Interviewer: The target is a UspA domain protein from Halobacteria: MVIVAAISDSDQSREIAARADELARAFDDRLHLVHVTEETEYTRIVEKQSGTRETDTGSVEDNAAGRAAEGLDEVVSADYEVVGRVGNPGKKVVEYAAEVDARYIVIGGRSRSPVGKALFGSVTQSILLNADRPVVTLTTPE

The starting nanobody, numbered sequentially, is: QVQLVETGGGLVQPGGSLRLSCTASGFNLGYFSMTWYRQAPGKQRELVAVIRRNGSNTNYTDSVRGRFTISRDNTKNMVYLQMNSLKPEDTAVYYCNVDTGRSWGQGTQVTVSS

Structure prediction before any mutation:
């Protein structure tokens, strides 16, 4: 089967990838590292690149995913695929995990708030509420 | 500018050979498994061949196995499709893409006709 890990260009992506690698190796699964470019950011990049937009010429989301995966070879020993998508990050991660029938979705979470309650960002919360499969959530100090 | 570009297509007689090339500008192919697809007029785009990131594993659709060879050179940011023993049914627009990608370039036309 497949372990799907949601990565970004945040510091947390190294820990997410490392834990997803452990799961992939433990289950003898494949590892897919998924990065989602938000639609507003996608539009900004496309408009900046060219005054002439060709809907099929660019791989903006794939380039963004490759950049998000930079340096992850240092923490991932399993052979992995990098996956780029455009849209709402929470929605696209859940959709991709269903597409590949993933065993787990691995995501980041937030550390505790000053009052001791765990807080989840909007993307993490969306995945937890809408996923139809097990989700592994990591917490790290801010 | 980030893009994938396919080249090397053309008109060739049955039994002939062509070598297609795929390159990227502003985009490192080394992070991705790469796939050649083709689309004949009025048909769905179909997988032709796939090569893993490090070049260690390749796979082919049955209709091209033994005739086509996919390869890559990550130091040149290039992926290739060597097509031998071409048949009229190989006539199509050929596209390269990342294996999981949904964005497509313009492709390169291959026409096999007597």
């Amino acid at each position: 089967m497949v372990i799907v890990a949601a990565i970004s260009d945040s510091d947390q992506s190294r820990e997410i990838a490392a834990r997803a690698d452990e799961l992939a190796r433990a289950f003898d699964d494949r590892l897919h590292l998924v990065h989602v470019t938000e639609e507003t950011e996608y539009t900004r990049i496309v408009e900046k690149q060219s005054g002439t937009r060709e809907t099929d010429t660019g791989s903006v989301e794939d380039n963004a995913a490759g950049r998000a995966a930079e340096g992850l070879d240092e923490v991932v020993s399993a052979d992995y695929e990098v996956v780029g998508r455009v849209g709402n990050p929470g929605k696209k991660v859940v959709e991709y995990a269903a597409e590949v029938d993933a065993r787990y979705i691995v995501i980041g979470g937030r550390s505790r708030s000053p009052v001791g309650k765990a807080l989840f960002g909007s993307v993490t919360q969306s995945i937890l509420l809408n996923a139809d499969r097990p989700v592994v959530t990591l917490t790290t100090p801010e | 500018q980030v893009q994938l570009v396919e080249t090397g297509g053309g008109l060739v007689q049955p039994g002939g050979s062509l070598r297609l090339s795929c390159t990227a500008s502003g985009f490192n192919l080394g992070y991705f498994s790469m796939t050649w697809y083709r689309q004949a007029p009025g048909k769905q785009r179909e997988l032709v061949a796939v090569i893993r990131r490090n070049g260690s594993n390749t796979n082919y659709t049955d209709s091209v196995r033994g005739r086509f060879t996919i390869s890559r050179d990550n130091t040149k940011n290039m992926v290739y499709l060597q097509m031998n023993s071409l048949k009229p049914e190989d006539t199509a627009v050929y596209y390269c893409n990342v294996d999981t990608g949904r964005s497509w370039g313009q492709g390169t036309q291959v026409t096999v006709s007597s």

Designer: All structures and outcomes here are computed, with no affinity measured.

Interviewer: The first step is Phe32→His/Arg53→Ser in the binder. Phe32 rests on target Asp62, Gly66 and Val82; Arg53 touches Tyr80 and forms salt bridges with Asp73 and Asp79. Is binding predicted to be better or worse?

Designer: Far worse, with no reliable pose. Losing both a hydrophobic contact and the charge pairing probably costs too much.

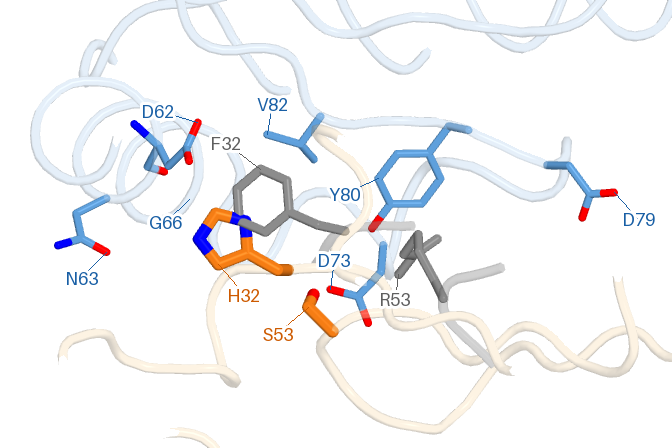
Phe32→His/Arg53→Ser near target Asp62, Asp73, Asp79 and Val82, with old side chains gray, new ones orange and target residues blue. Only one of the repeated predictions is pictured each time, with dashes for its possible hydrogen bonds; the text follows the consensus of the predictions, so the two can differ.

Interviewer: In Phe32→His/Arg102→Pro, the binder also gives up an arginine that pairs with target Glu99 but lies near the positive Arg85 and Lys92. Can that be regarded as beneficial?

Designer: No, it is predicted to be very detrimental, leaving the pose uncertain. Proline may distort CDR3, though histidine could be responsible.

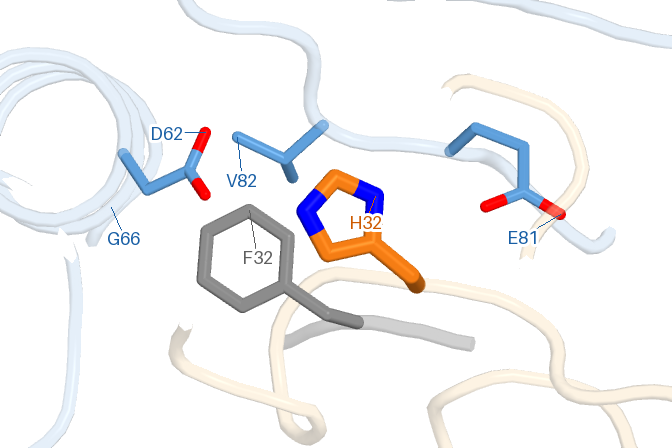
Phe32→His beside target Asp62, Gly66 and Val82.

Interviewer: Asn28 has no steady target contact. Tell me how Asn28→Thr/Phe32→His compares with the start.

Designer: Much worse in the prediction, with no settled pose. Three failures share His32, suggesting that target Val82 prefers a less polar ring.

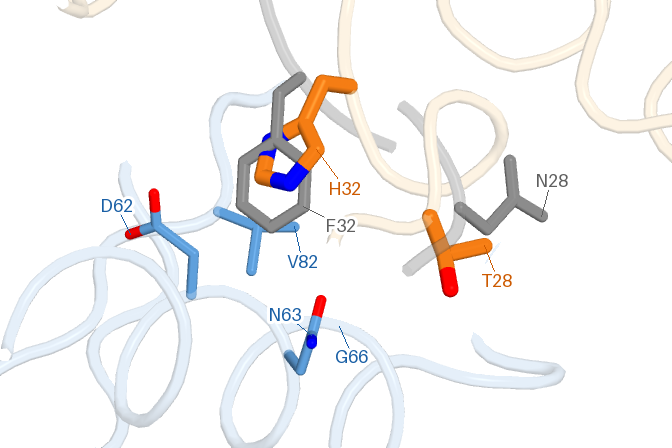
Asn28→Thr/Phe32→His with target Asp62, Asn63, Gly66 and Val82.

Interviewer: Next is Gly26→Asp/Tyr31→Gly/Phe32→Arg/Arg52→Glu. Tyr31 covers target Gly66, Ala69 and Glu70, while Gly26 and Arg52 graze Asn63 and Asp79, respectively. Would modelled binding improve or suffer?

Designer: It suffers badly, and no dependable pose emerges. Two aromatic rings disappear and two acids approach an acidic surface; either could hurt.

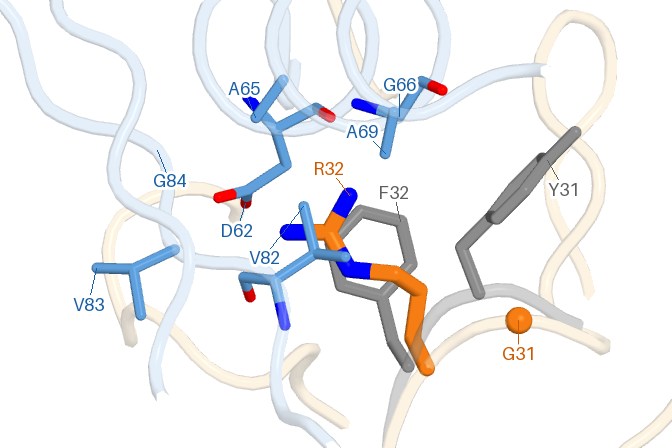
Tyr31→Gly/Phe32→Arg overlaid on the earlier pose, near target Asp62, Gly66, Ala69 and Val82.

Interviewer: Consider Tyr31→Trp/Asn54→Tyr/Asp99→Arg/Arg102→Gln. Asn54 has no steady contact, Asp99 sits near target Glu81, and Arg102 adjoins target Arg85. Is this beneficial?

Designer: Yes, binding is predicted to improve, and this becomes the current lead. Trp31 lies on target Gly66 and Arg67, Tyr54 meets Asp79, Arg99 forms a salt bridge with Glu81, and Gln102 stays against Arg85. Relieving two charge repulsions plausibly helps, even without the bridge to target Glu99, but no substitution earns the credit alone.

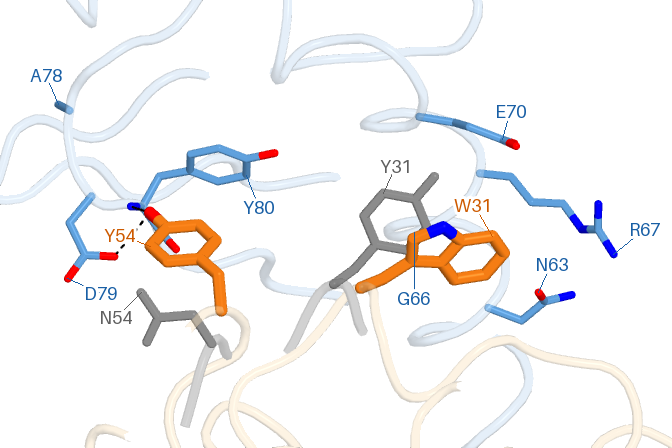
Tyr31→Trp/Asn54→Tyr near target Gly66, Arg67 and Asp79.

Interviewer: From that lead comes Phe32→His/Arg99→Glu/Thr100→Val/Gln102→Gly. Thr100 touches target Val83, hydrogen-bonds to Val82's backbone, and bonds through its own backbone to Arg85. Tell me which way binding goes.

Designer: It is predicted to fall sharply, with no trustworthy pose. Binder Glu99 would restore repulsion with target Glu81, and the suspect His32 is back.

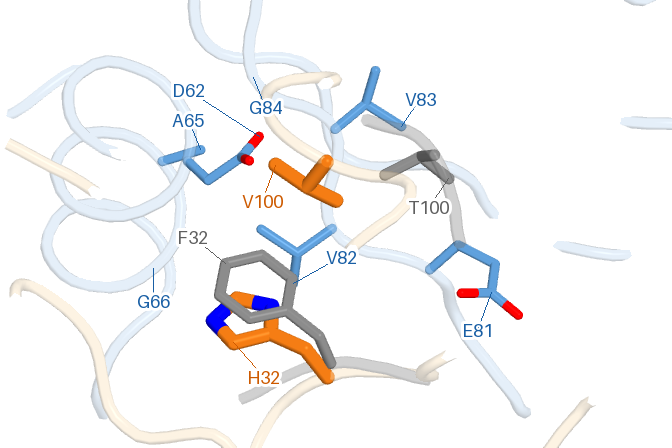
Phe32→His/Thr100→Val overlaid on the earlier pose, near target Asp62, Val82 and Val83.

Interviewer: Ser33 hydrogen-bonds to target Glu81, and Tyr54 touches Asp79. Would Gly26→Thr/Ser33→Thr/Tyr54→Leu/Thr100→Val bind better or worse?

Designer: Much worse, by prediction, and its placement is unresolved. Threonine's extra methyl might disturb the bond to Glu81, but four substitutions obscure the cause.

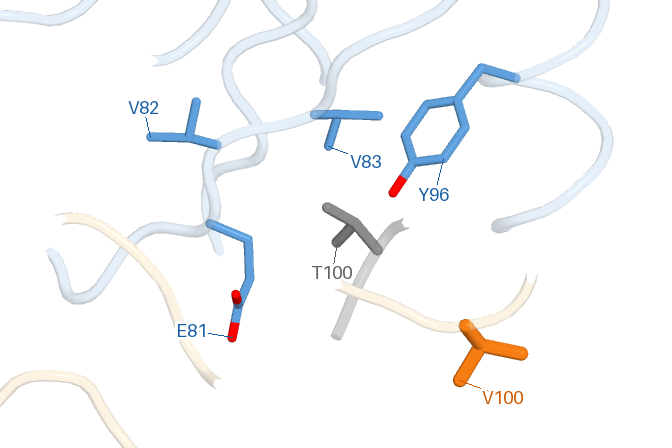
Thr100→Val overlaid on the earlier pose, beside target Glu81, Val82 and Val83.

Interviewer: Phe27 contacts target Ser59 and Asn63, and Ser103 contacts Gly58. Can Phe27→Tyr/Ser33→Thr/Tyr54→Phe/Ser103→Ile be considered helpful?

Designer: No, it looks highly detrimental in the model, which finds no convincing pose. Thr33 recurs, hinting at limited room there without proving it.

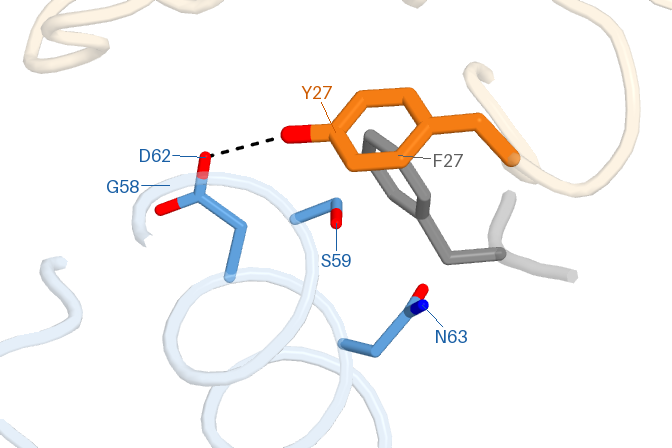
Phe27→Tyr beside target Ser59, Asp62 and Asn63.

Interviewer: Arg53 now pairs with target Asp73, and both touches and hydrogen-bonds to Tyr80. Tell me how Arg53→Glu/Tyr54→Leu compares with the current lead.

Designer: Predicted binding is far weaker, with no reliable pose. Glutamate would probably be repelled by target Asp73 and Asp79.

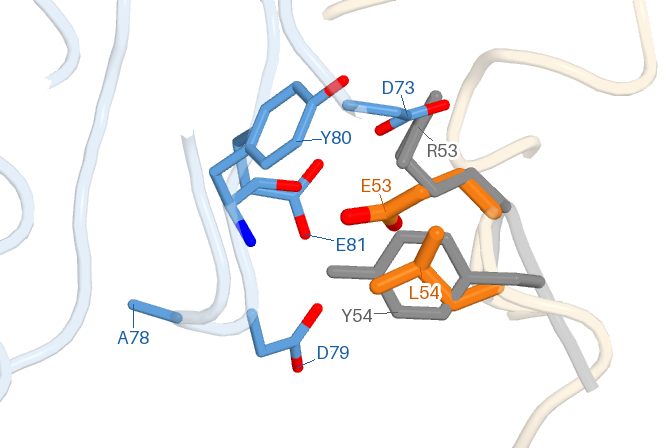
Arg53→Glu/Tyr54→Leu overlaid on the earlier pose, near target Asp73, Asp79 and Tyr80.

Interviewer: Trp31 covers target Gly66 and Arg67, and Phe32 covers Asp62 and Val82. Is binding better or worse after Trp31→Thr/Phe32→Asn?

Designer: Far worse, apparently; the model cannot place it confidently. Glycine leaves the target helix exposed, and small polar side chains likely cover it less well than broad rings.

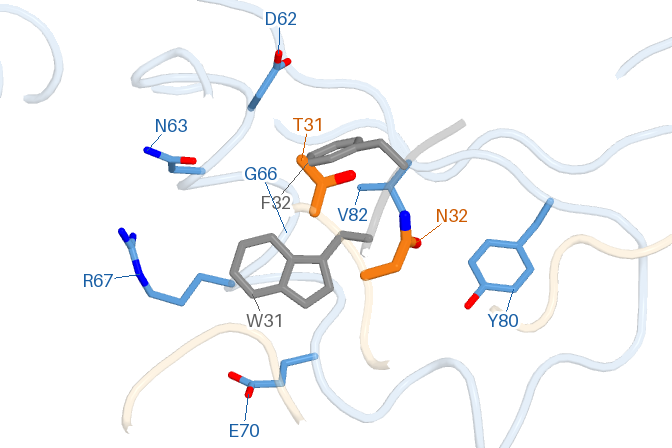
Trp31→Thr/Phe32→Asn near target Asp62, Gly66, Arg67 and Val82.

Interviewer: Gly26 brushes target Asn63 and Arg67, while Val98 rests on Asp62. Is Gly26→Thr/Val98→His beneficial?

Designer: No, the predicted loss is large. Yet Thr26's backbone hydrogen-bonds to target Asn63, His98 to Asp62, and Trp31 to Glu70. Binder Val2 and Ser103 lose their contacts with target Ser59 and Gly58, but the contacts hardly explain so steep a drop.

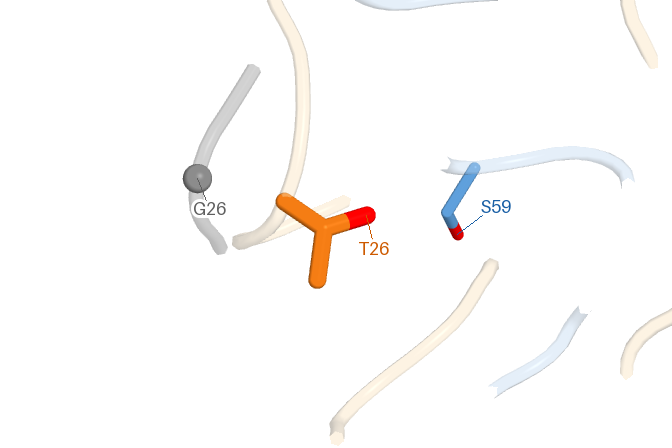
Gly26→Thr beside target Ser59.

Interviewer: In the current lead, Arg52 pairs with target Glu81, and Arg53 with Asp73. Tell me whether Arg52→Tyr/Arg53→Ile leaves binding better or worse.

Designer: Much worse in the prediction, without a settled pose. CDR2 loses two positive charges that probably anchor it to this acidic patch.

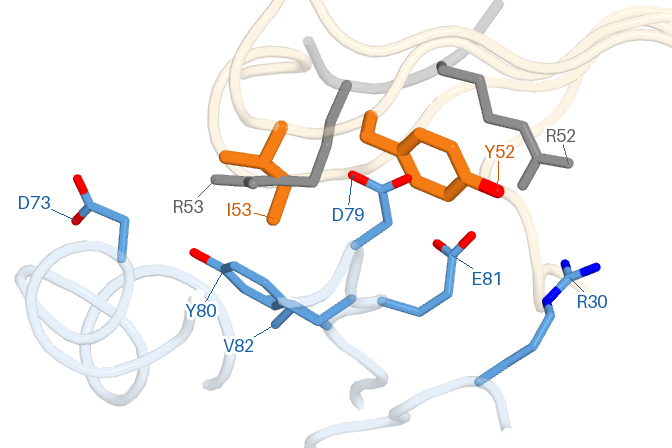
Arg52→Tyr/Arg53→Ile near target Asp73, Asp79, Tyr80 and Glu81.

Interviewer: Gly26→Asn/Tyr54→Arg replaces the glycine skimming target Asn63 and the ring on Asp79. Would binding be better or worse?

Designer: Neither; it should be similar, so the current lead stays. Asn26 still only grazes target Asn63, Arg54 pairs with Asp73, and binder Phe27 trades target Ser59 for Asp62. The new salt bridge may simply offset the lost packing.

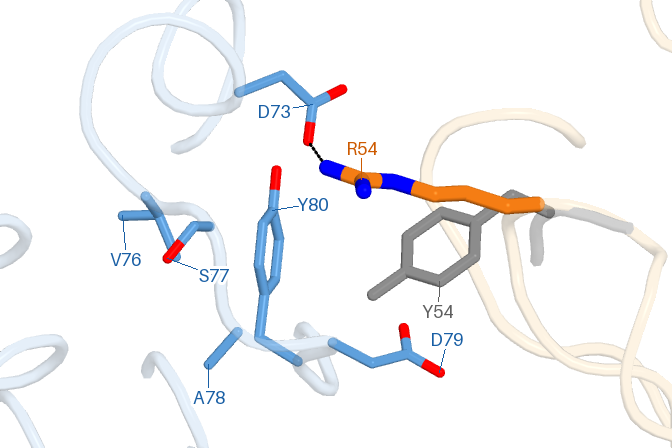
Tyr54→Arg near target Asp73, Asp79 and Tyr80.

Interviewer: Thr100 lies along target Val82 and Val83, and Gln102 against Arg85. Can Thr100→Val/Gln102→Arg be regarded as beneficial?

Designer: No, it is predicted to be detrimental. Val100 keeps its contacts with target Val83 and Arg85 but loses the bond to Val82. Arg102 and Ser103 gain hydrogen bonds to target Asp62, while Tyr54 leaves Asp79 and Ser103 leaves Gly58. Renewed repulsion between Arg102 and target Arg85 is a plausible cost.

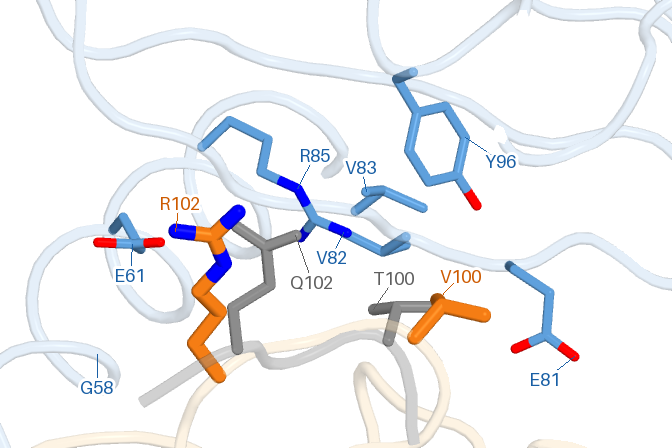
Thr100→Val/Gln102→Arg near target Val82, Val83 and Arg85.

Interviewer: Arg52→Lys/Thr100→Asn changes the partners of target Glu81 and Val82. Tell me how it fares against the current lead.

Designer: Better, by prediction, and it becomes the current lead. Lys52 reaches both target Asp79 and Glu81, which may explain the gain. Asn100 keeps the Val83 and Arg85 contacts without bonding to Val82, so that bond seems dispensable. Binder Arg53 shifts its hydrogen bond to target Tyr80's backbone, and Tyr54 leaves Asp79.

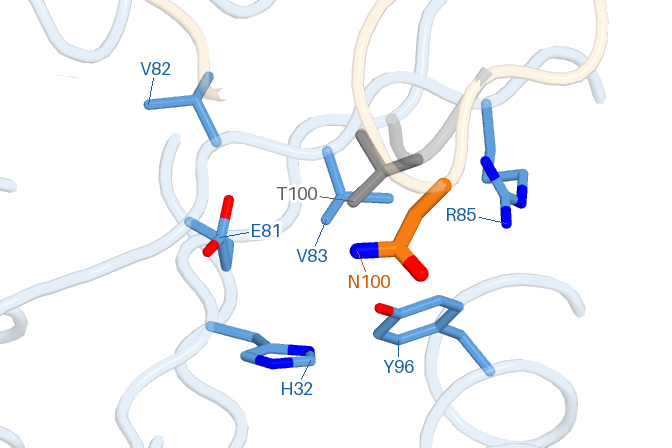
Thr100→Asn beside target Val82, Val83 and Arg85.

Interviewer: Ser56 has no steady contact, and Asn100 rests on target Val83. Would Ser56→Gly/Asn100→Tyr bind better or worse?

Designer: Better, according to the model, so both substitutions are kept. Tyr100 spreads across target His32, Glu81 and Val83, retaining its backbone bond to Arg85, and Arg53 regains its bond to Tyr80's side chain. Broader coverage of the target's strands is the likely reason, though Gly56, still without steady contact, could help indirectly.

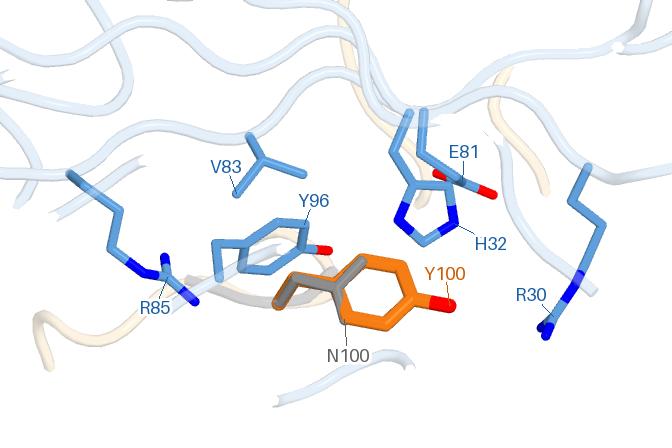
Asn100→Tyr near target His32, Glu81, Val83 and Arg85.

Interviewer: Which design is best overall?

Designer: That last one, predicted to bind far better than the start: QVQLVETGGGLVQPGGSLRLSCTASGFNLGWFSMTWYRQAPGKQRELVAVIKRYGGNTNYTDSVRGRFTISRDNTKNMVYLQMNSLKPEDTAVYYCNVRYGQSWGQGTQVTVSS

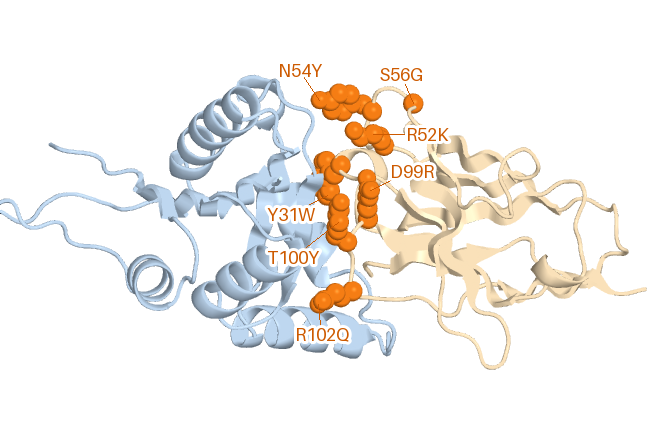
The final complex, with the target pale blue, the binder pale orange and side chains that differ from the start as orange spheres.

Interviewer: What does this target want from a binder?

Designer: The predictions favor aromatic rings at binder positions 27, 31 and 32, covering the target's helix and neighboring Val82, with Val98 against Asp62. They favor positive charge toward the acidic patch: Arg53 for target Asp73, and Arg99 beside Ser33 for Glu81. Lysine is carried forward at 52, although its salt bridges do not persist in the final model. Position 100 suits a broad ring over target Val83, with its backbone bonded to Arg85, and 102 suits neutral glutamine.

They disfavor acids at binder 52, 53 or 99, polar replacements for Phe32, small residues at 31, and positive charge beside target Arg85. Because the substitutions come in groups, each preference is an inference.